# Minibinder edits against a Microbacteriaceae carrier domain

The starting design is a helical minibinder of 74 residues, set against a carrier domain-containing protein from Microbacteriaceae. All structures and binding outcomes here are computed, and none has been measured.

Target sequence: MPWWPPSDGATDPTTGRRERPPTTGKEHMSPSEALERARALAAAVVPDDLTDVGGDEDLRDYGLDSVRVIGLLTAVRDAGGAIEYADVVGGTTLEILAAALASAHPAHQEGE

Starting design: SSLMDQLKNLMRGQVSVVEREAGGDAELARRMLREVKKYFIGQPIFTRIINRAIRSAESVAEMARIVRRELDRL

A model of the two together, with the target as the first chain:
């Protein structure tokens, strides 16, 4: 643990997905779907191409700065994700964004 | 809220995690604050605040107090 403990904002109930409830719509998304949603949101914010960026890579290496991370976290929240500035203190990764999207997804994609 | 307020809130949130997770370990807190500073490359007003806290504080709590005080003065 050279620089800080792992950030694990996804310990909430993404597991079990509500004990496999019947679906009336998408109440949660698969890990790969959440990762690709995170990639799409991040791609709208950072200047570099994210096509081949691994889920554990620090997006600060791809041009994510303080102004852009504010916009990114706002975009994640607008998409139904639960995320705070504190969740990205050690770096911002697609896995962190995906976990936020997967854990709190259903209200914002079907509310209209 | 204004962009300046949002930048302040970004740093406040990250400093709160540093204070909690460093567990009284001042050198760990300094390393964490250096990571926070990476978001603020190109924002010298904010990086100077982090640098001051790292250099002048002897404890994690003092580092957090310095950063918060300086953010409040912006």

The binder's first helix lays Leu3, Gln6, Leu7 and Leu10 along a helical patch of the target made of Ser66, Val67, Val69 and Ile70. Leu10 also meets target Tyr85, and Gln14 and Val17 continue toward target Ala86 and Val89. On the binder's second helix, Glu35 and Lys38 flank target Arg60, Tyr39 reaches between target Ser66 and Thr92, and Phe40 rests against target Ser66.

Each mutant is made from the running best, which is initially the starting design.

1. Asn9 to Glu, Gln14 to Met and Ile41 to Arg. According to the prediction, this mutant binds far worse than the running best. Before the edits, binder Asn9 grazes target Tyr85, Gln14 lies against target Val89, and the loop residue Ile41 has no lasting contact. The mutant cannot be placed reliably on the target, so there are no new contacts to compare and no single edit to blame.

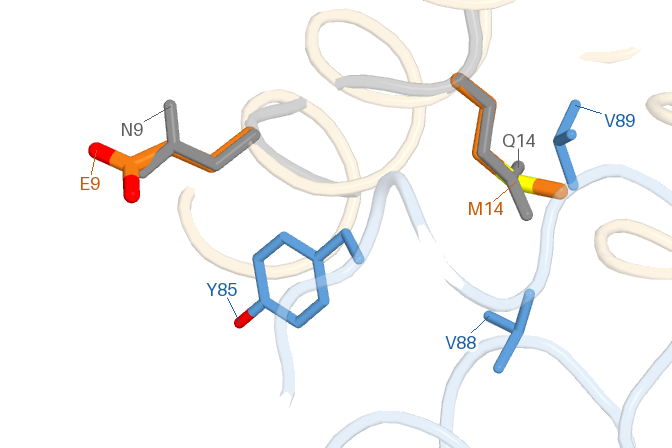
Gln14 to Met and Asn9 to Glu, laid onto the earlier pose near target Tyr85, Val88 and Val89, with old side chains gray, new ones orange and target residues blue. Each close-up shows one of several predicted models, with close polar atoms joined by dashes; the text counts only contacts that most of the models share.

2. Leu3 to Ile, Leu7 to Val and Glu21 to Arg. Predicted binding is much lower, with no dependable pose. Binder Leu3 normally covers target Val67, and Leu7 covers Ser66, Val67 and Ile70, while Glu21 has no steady partner. Ile and Val branch close to the backbone and may fit this patch less well than Leu, though the edits are not separated.

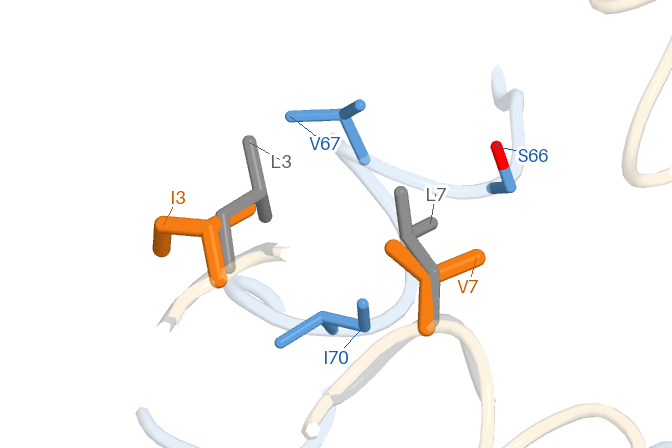
Leu3 to Ile and Leu7 to Val, laid onto the earlier pose beside target Ser66, Val67 and Ile70.

3. Glu27 to Asp. With this edit, the binder is expected to hold the target more loosely. Neither residue at this second-helix position keeps contact with the target. Elsewhere, binder Tyr39 loses a backbone hydrogen bond to target Ser66. Asp generally suits helices less well than Glu, so an indirect effect is possible, but the local contacts offer no explanation.

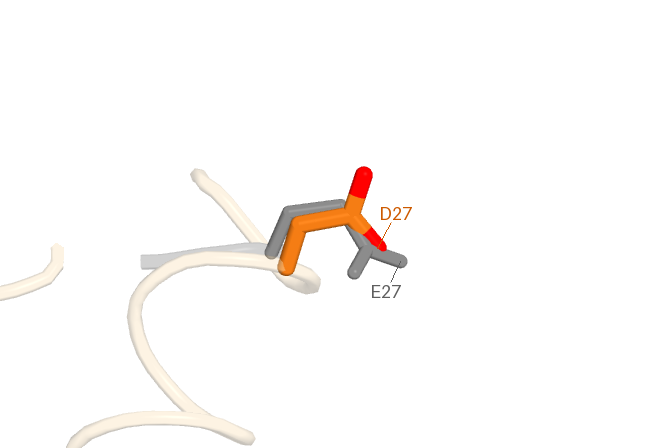
Glu27 to Asp, with no target residue near enough to draw.

4. Arg31 to Ser, Tyr39 to Asp and Phe40 to Val. The prediction puts this mutant far below the running best and leaves its placement uncertain. Binder Arg31 has no regular target contact, but Tyr39 lies against target Arg60, Ser66, Val69 and Val88 and hydrogen-bonds to Ser66, Val88 and Thr92. Asp would put a short, charged group in that partly nonpolar site, and Val would offer Ser66 less surface than Phe40. Either could contribute.

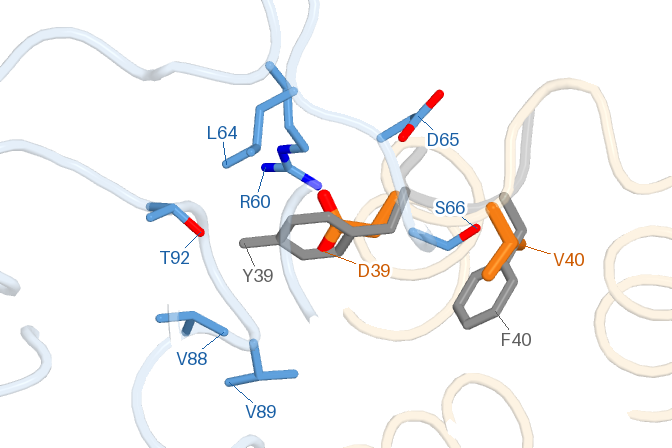
Tyr39 to Asp and Phe40 to Val, laid onto the earlier pose among target residues including Arg60, Ser66, Val88 and Thr92.

5. Gln6 to Arg. Computed binding is much lower. Binder Gln6, on the first helix, rests against target Ile70, and the Arg mutant has no reliable pose. A longer, positively charged side chain may be hard to accommodate beside this nonpolar residue.

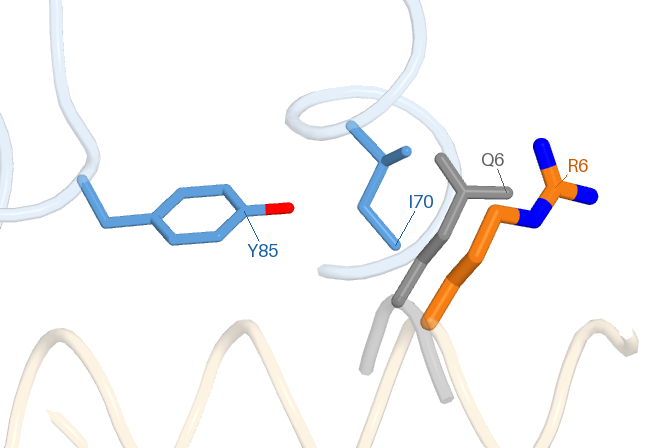
Gln6 to Arg, with target Ile70 and Tyr85.

6. Met32 to Trp, Tyr39 to Met and Phe40 to Leu. Once these edits are made, the binder is predicted to bind far more loosely, without a settled placement. Binder Met32 has no lasting target contact. Met39 and Leu40 remain hydrophobic but give up the rings beside target Ser66, along with the Tyr hydroxyl. Hydrophobicity alone may not suffice here, although the bulk of Trp32 could also be responsible.

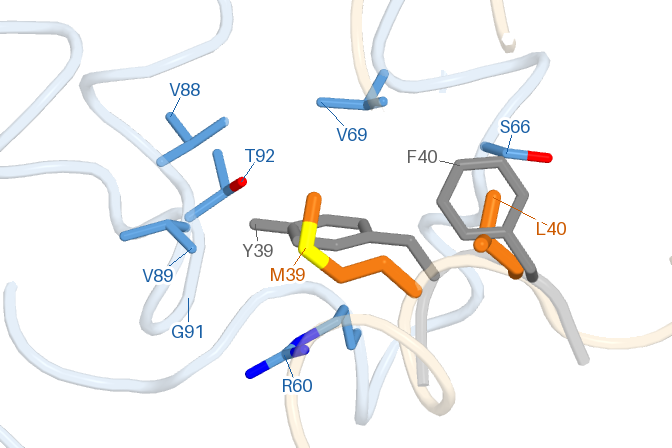
Tyr39 to Met and Phe40 to Leu, laid onto the earlier pose among target residues including Arg60, Ser66, Val69 and Thr92.

7. Val36 to Trp. According to the prediction, this mutant binds far worse than the running best. Binder Val36, on the second helix, only brushes target Arg60 and Val89, and no trustworthy pose emerges with Trp. Light contact need not mean spare room: the large ring probably crowds the interface or the binder's own helices.

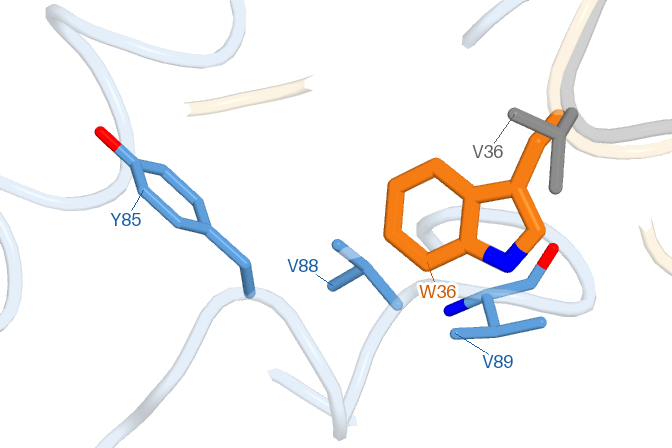
Val36 to Trp, with target Tyr85, Val88 and Val89.

8. Gln43 to Ser. Predicted binding is higher. In the binder's loop, Gln43 grazes target Ser66 and Val67, whereas Ser43 makes no steady contact. Binder Gln14 now lies against target Tyr85, so the shorter loop residue may let the first helix settle differently. Tyr39 loses the same hydrogen bond as in mutant 3, which suggests that this loss alone does not decide the outcome. This mutant becomes the running best.

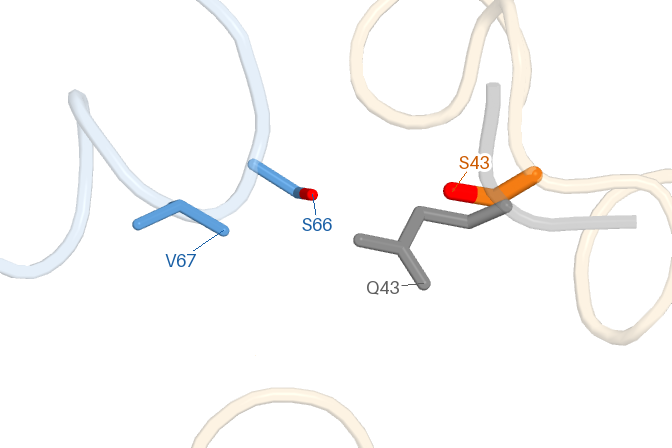
Gln43 to Ser, with target Ser66 and Val67.

9. Gln14 to Met, Glu21 to Arg and Ile41 to Arg. With these edits, the binder is expected to bind much more tightly. Binder Gln14 lies against target Tyr85 and Val89 and hydrogen-bonds to the Tyr85 backbone; Met14 trades this for nonpolar contact with Val88 and Val89. Unlike Glu21, Arg21 reaches target Ala86, resting against it and hydrogen-bonding to its backbone. Arg41 only skims target Arg60 and Asp61, and binder Val17 gains contact with target Tyr85. The credit belongs to the combination, especially as each edit also appears in mutant 1 or 2. All three carry forward with Ser43 in the new running best.

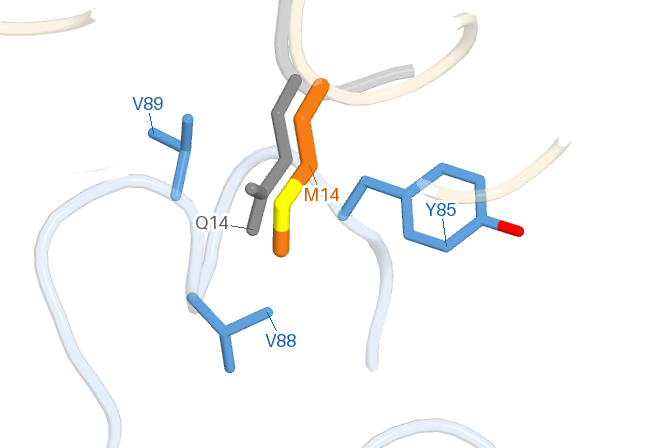
Gln14 to Met, with target Tyr85, Val88 and Val89.

10. Gln6 to Tyr, Leu10 to Tyr and Arg41 to Leu. The prediction ranks this mutant far below the running best, with no dependable pose. Binder Gln6 and Arg41 touch the target only lightly, but Leu10 nestles among target Ser66, Val69, Ile70 and Tyr85. A larger ring with a polar tip plausibly overfills that site, though the other edits may contribute.

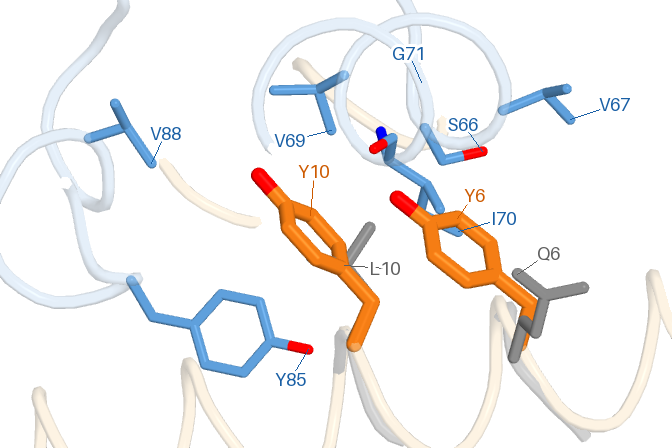
Leu10 to Tyr and Gln6 to Tyr, laid onto the earlier pose near target residues including Ser66, Val69, Ile70 and Tyr85.

11. Val18 to Ile. Computed binding is about steady. On the binder's first helix, Val18 grazes target Val89, and the slightly larger Ile makes fuller contact with it. The added nonpolar contact fits but brings no clear predicted benefit, so Val18 stays.

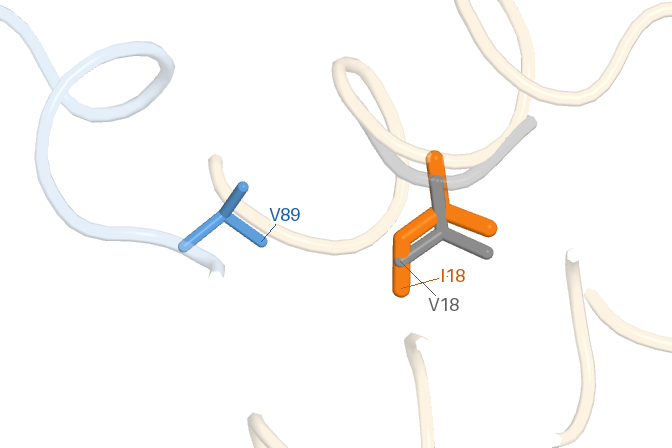
Val18 to Ile, with target Val89.

12. Leu3 to Arg, Val18 to Glu and Arg21 to Leu. Once these edits are made, the binder is predicted to bind far more loosely. The three positions lose their contacts with target Val67, Val89 and Ala86 respectively, and the pose shifts. Binder Met14 also leaves target Val88, and Tyr39 no longer lies against Ser66 or Val88. Placing charges opposite valines while removing the Arg21 hydrogen bond probably loosens both ends of the first helix.

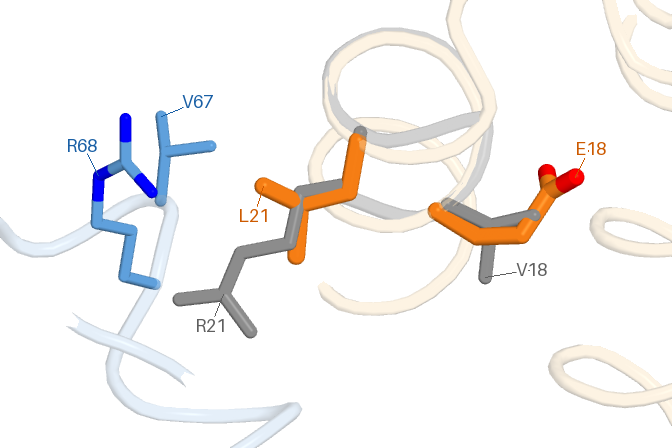
Arg21 to Leu and Val18 to Glu, with the old binder laid onto the new pose and target Val67 and Arg68 drawn.

13. Asn9 to Glu. According to the prediction, this mutant binds much like the running best. Both side chains just brush target Tyr85, consistent with an edge position that tolerates a charge. The edit is therefore unlikely to explain mutant 1 by itself, although the background differs. Asn9 is retained.

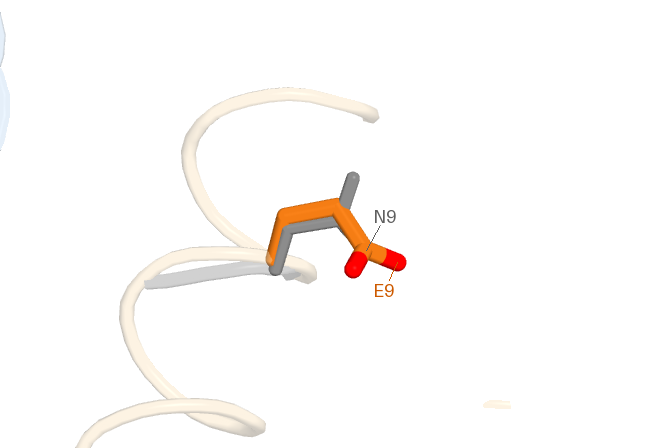
Asn9 to Glu, with no target residue near enough to draw.

14. Glu35 to Ile. Predicted binding is much lower, and the mutant has no reliable placement. Binder Glu35 forms a salt bridge and a backbone hydrogen bond with target Arg60 and lies against Gly90. Ile removes the charge and adds a branch near the helix backbone. The salt bridge appears to be worth more than any repulsion between Glu35 and nearby target Asp58.

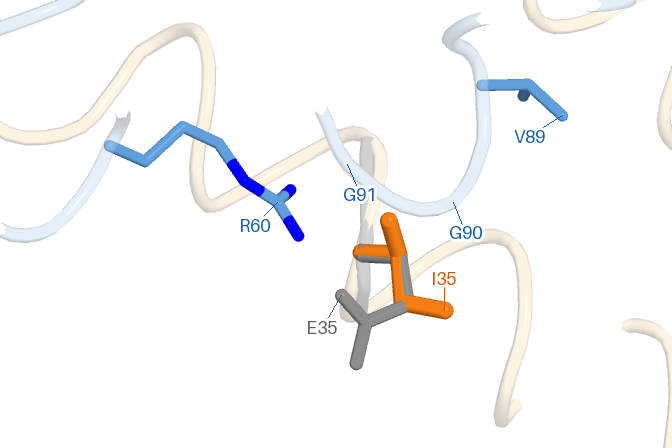
Glu35 to Ile, laid onto the earlier pose beside target Arg60, Val89, Gly90 and Gly91.

15. Asn9 to Gln, Arg21 to Glu and Phe40 to Trp. With these edits, the binder is expected to bind far more loosely, and its pose is unresolved. Binder position 9 only skims target Tyr85. Glu21 cannot donate the hydrogen bond that Arg gives to the target Ala86 backbone, and Trp40 may crowd target Ser66. Since earlier designs dock with Glu21, that reversal may not be the whole explanation.

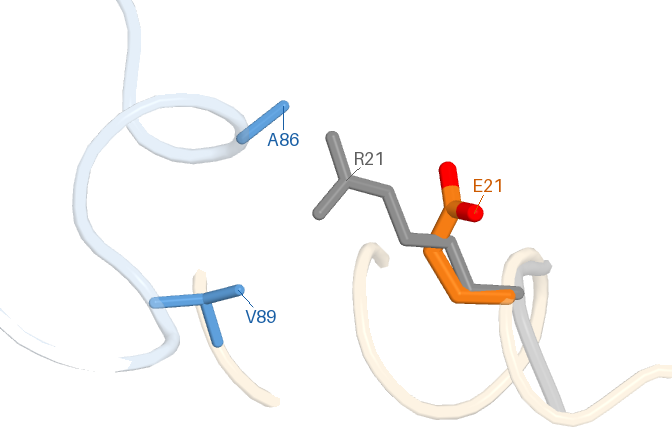
Arg21 to Glu, laid onto the earlier pose near target Ala86 and Val89.

16. Leu7 to Ile, Leu10 to Ile and Phe40 to Tyr. The prediction has this mutant binding far worse than the running best, with no credible pose. All three original binder residues meet target Ser66, and the leucines also share Ile70. As in mutant 2, moving the side-chain branch may spoil a close fit, but the new hydroxyl at position 40 could matter too.

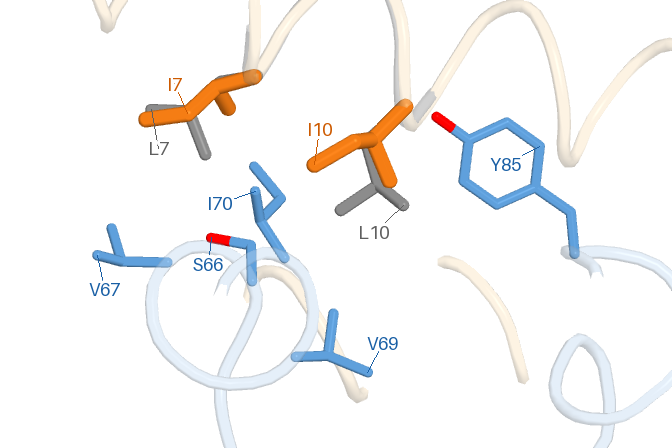
Leu10 to Ile and Leu7 to Ile, laid onto the earlier pose beside target Ser66, Val67, Val69, Ile70 and Tyr85.

17. Arg41 to Ser. Computed binding is essentially steady. The light contact of binder Arg41 with target Arg60 and Asp61 disappears, and Ser makes none in its place. This loop side chain seems to add little, which points to positions 14 and 21 for the gain in mutant 9. The running best keeps Arg41.

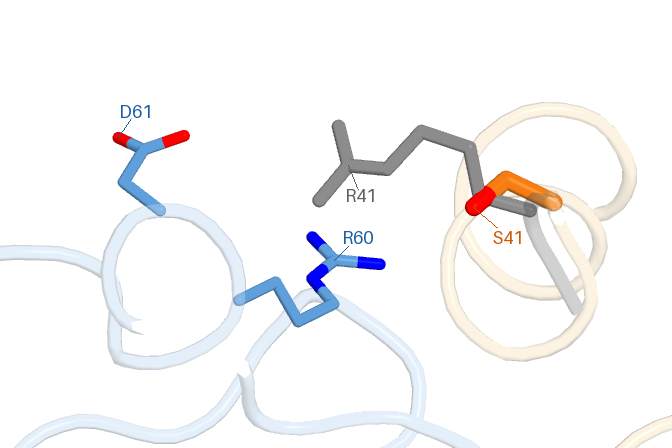
Arg41 to Ser, with target Arg60 and Asp61.

18. Arg21 to Leu. Once this edit is made, the binder is predicted to bind far more loosely, with no settled pose. Leu is shorter than Arg and cannot hydrogen-bond through its side chain to the target Ala86 backbone. This single edit suggests that the running best depends on that long polar reach, and it could account for much of the loss in mutant 12.

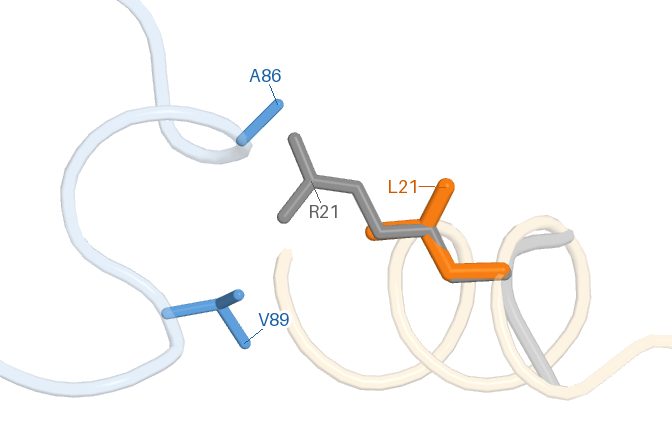
Arg21 to Leu, laid onto the earlier pose near target Ala86 and Val89.

19. Lys38 to Leu, Tyr39 to Phe and Arg41 to Met. According to the prediction, this mutant binds far worse than the running best and cannot be placed reliably. Binder Lys38 lies against target Arg60 despite their like charges, while Arg41 is peripheral. Phe39 keeps the ring but lacks the hydroxyl for hydrogen bonds to target Val88 and Thr92. That loss is a likely cause, though Tyr39 is never edited alone.

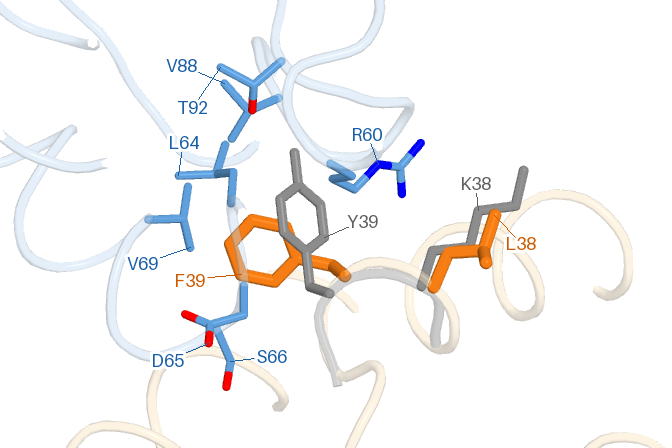
Tyr39 to Phe and Lys38 to Leu, laid onto the earlier pose among target residues including Arg60, Ser66, Val88 and Thr92.

The best design overall is mutant 9, which carries Gln14 to Met, Glu21 to Arg, Ile41 to Arg and Gln43 to Ser. Its interface is modelled with confidence, and it is predicted to bind far better than the starting design.

Final design: SSLMDQLKNLMRGMVSVVERRAGGDAELARRMLREVKKYFRGSPIFTRIINRAIRSAESVAEMARIVRRELDRL

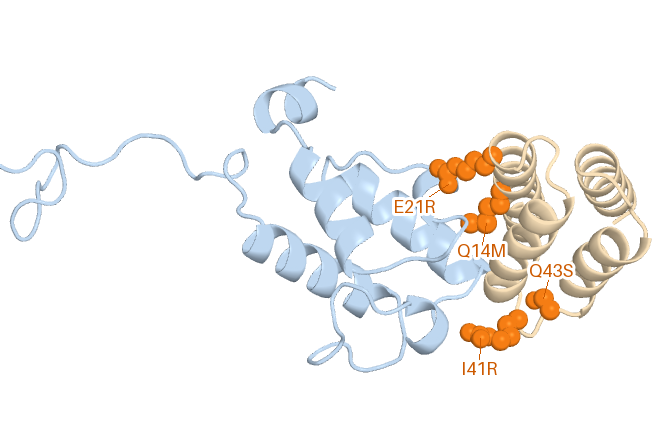
The final complex, with the target pale blue, the binder pale orange and side chains that differ from the start as orange spheres.

For this target, the predictions favor a nonpolar first-helix face held by polar contacts. Binder Leu3, Leu7 and Leu10 cover the target patch around Val67 and Ile70, Met14 and Val17 cover the stretch from Tyr85 to Val89, and Arg21 reaches the Ala86 backbone. On the second helix, they favor an acidic residue at 35 facing target Arg60, a Tyr at 39 that offers both a ring and hydrogen bonds toward Val88 and Thr92, and Phe40 against Ser66. Support for Arg21 and Glu35 comes from single edits, while that for the leucines, Met14, Tyr39 and Phe40 comes from grouped edits and contacts.

In the binder's loop, the predictions prefer Ser to Gln at 43, and they tolerate Glu9, Ile18 and Ser41. They argue against Arg at 6, Asp at 27, a bulky ring at 36 and nonpolar replacements at 21 or 35. Less directly, they also discourage swapping the interface leucines or Tyr39 even for close chemical relatives.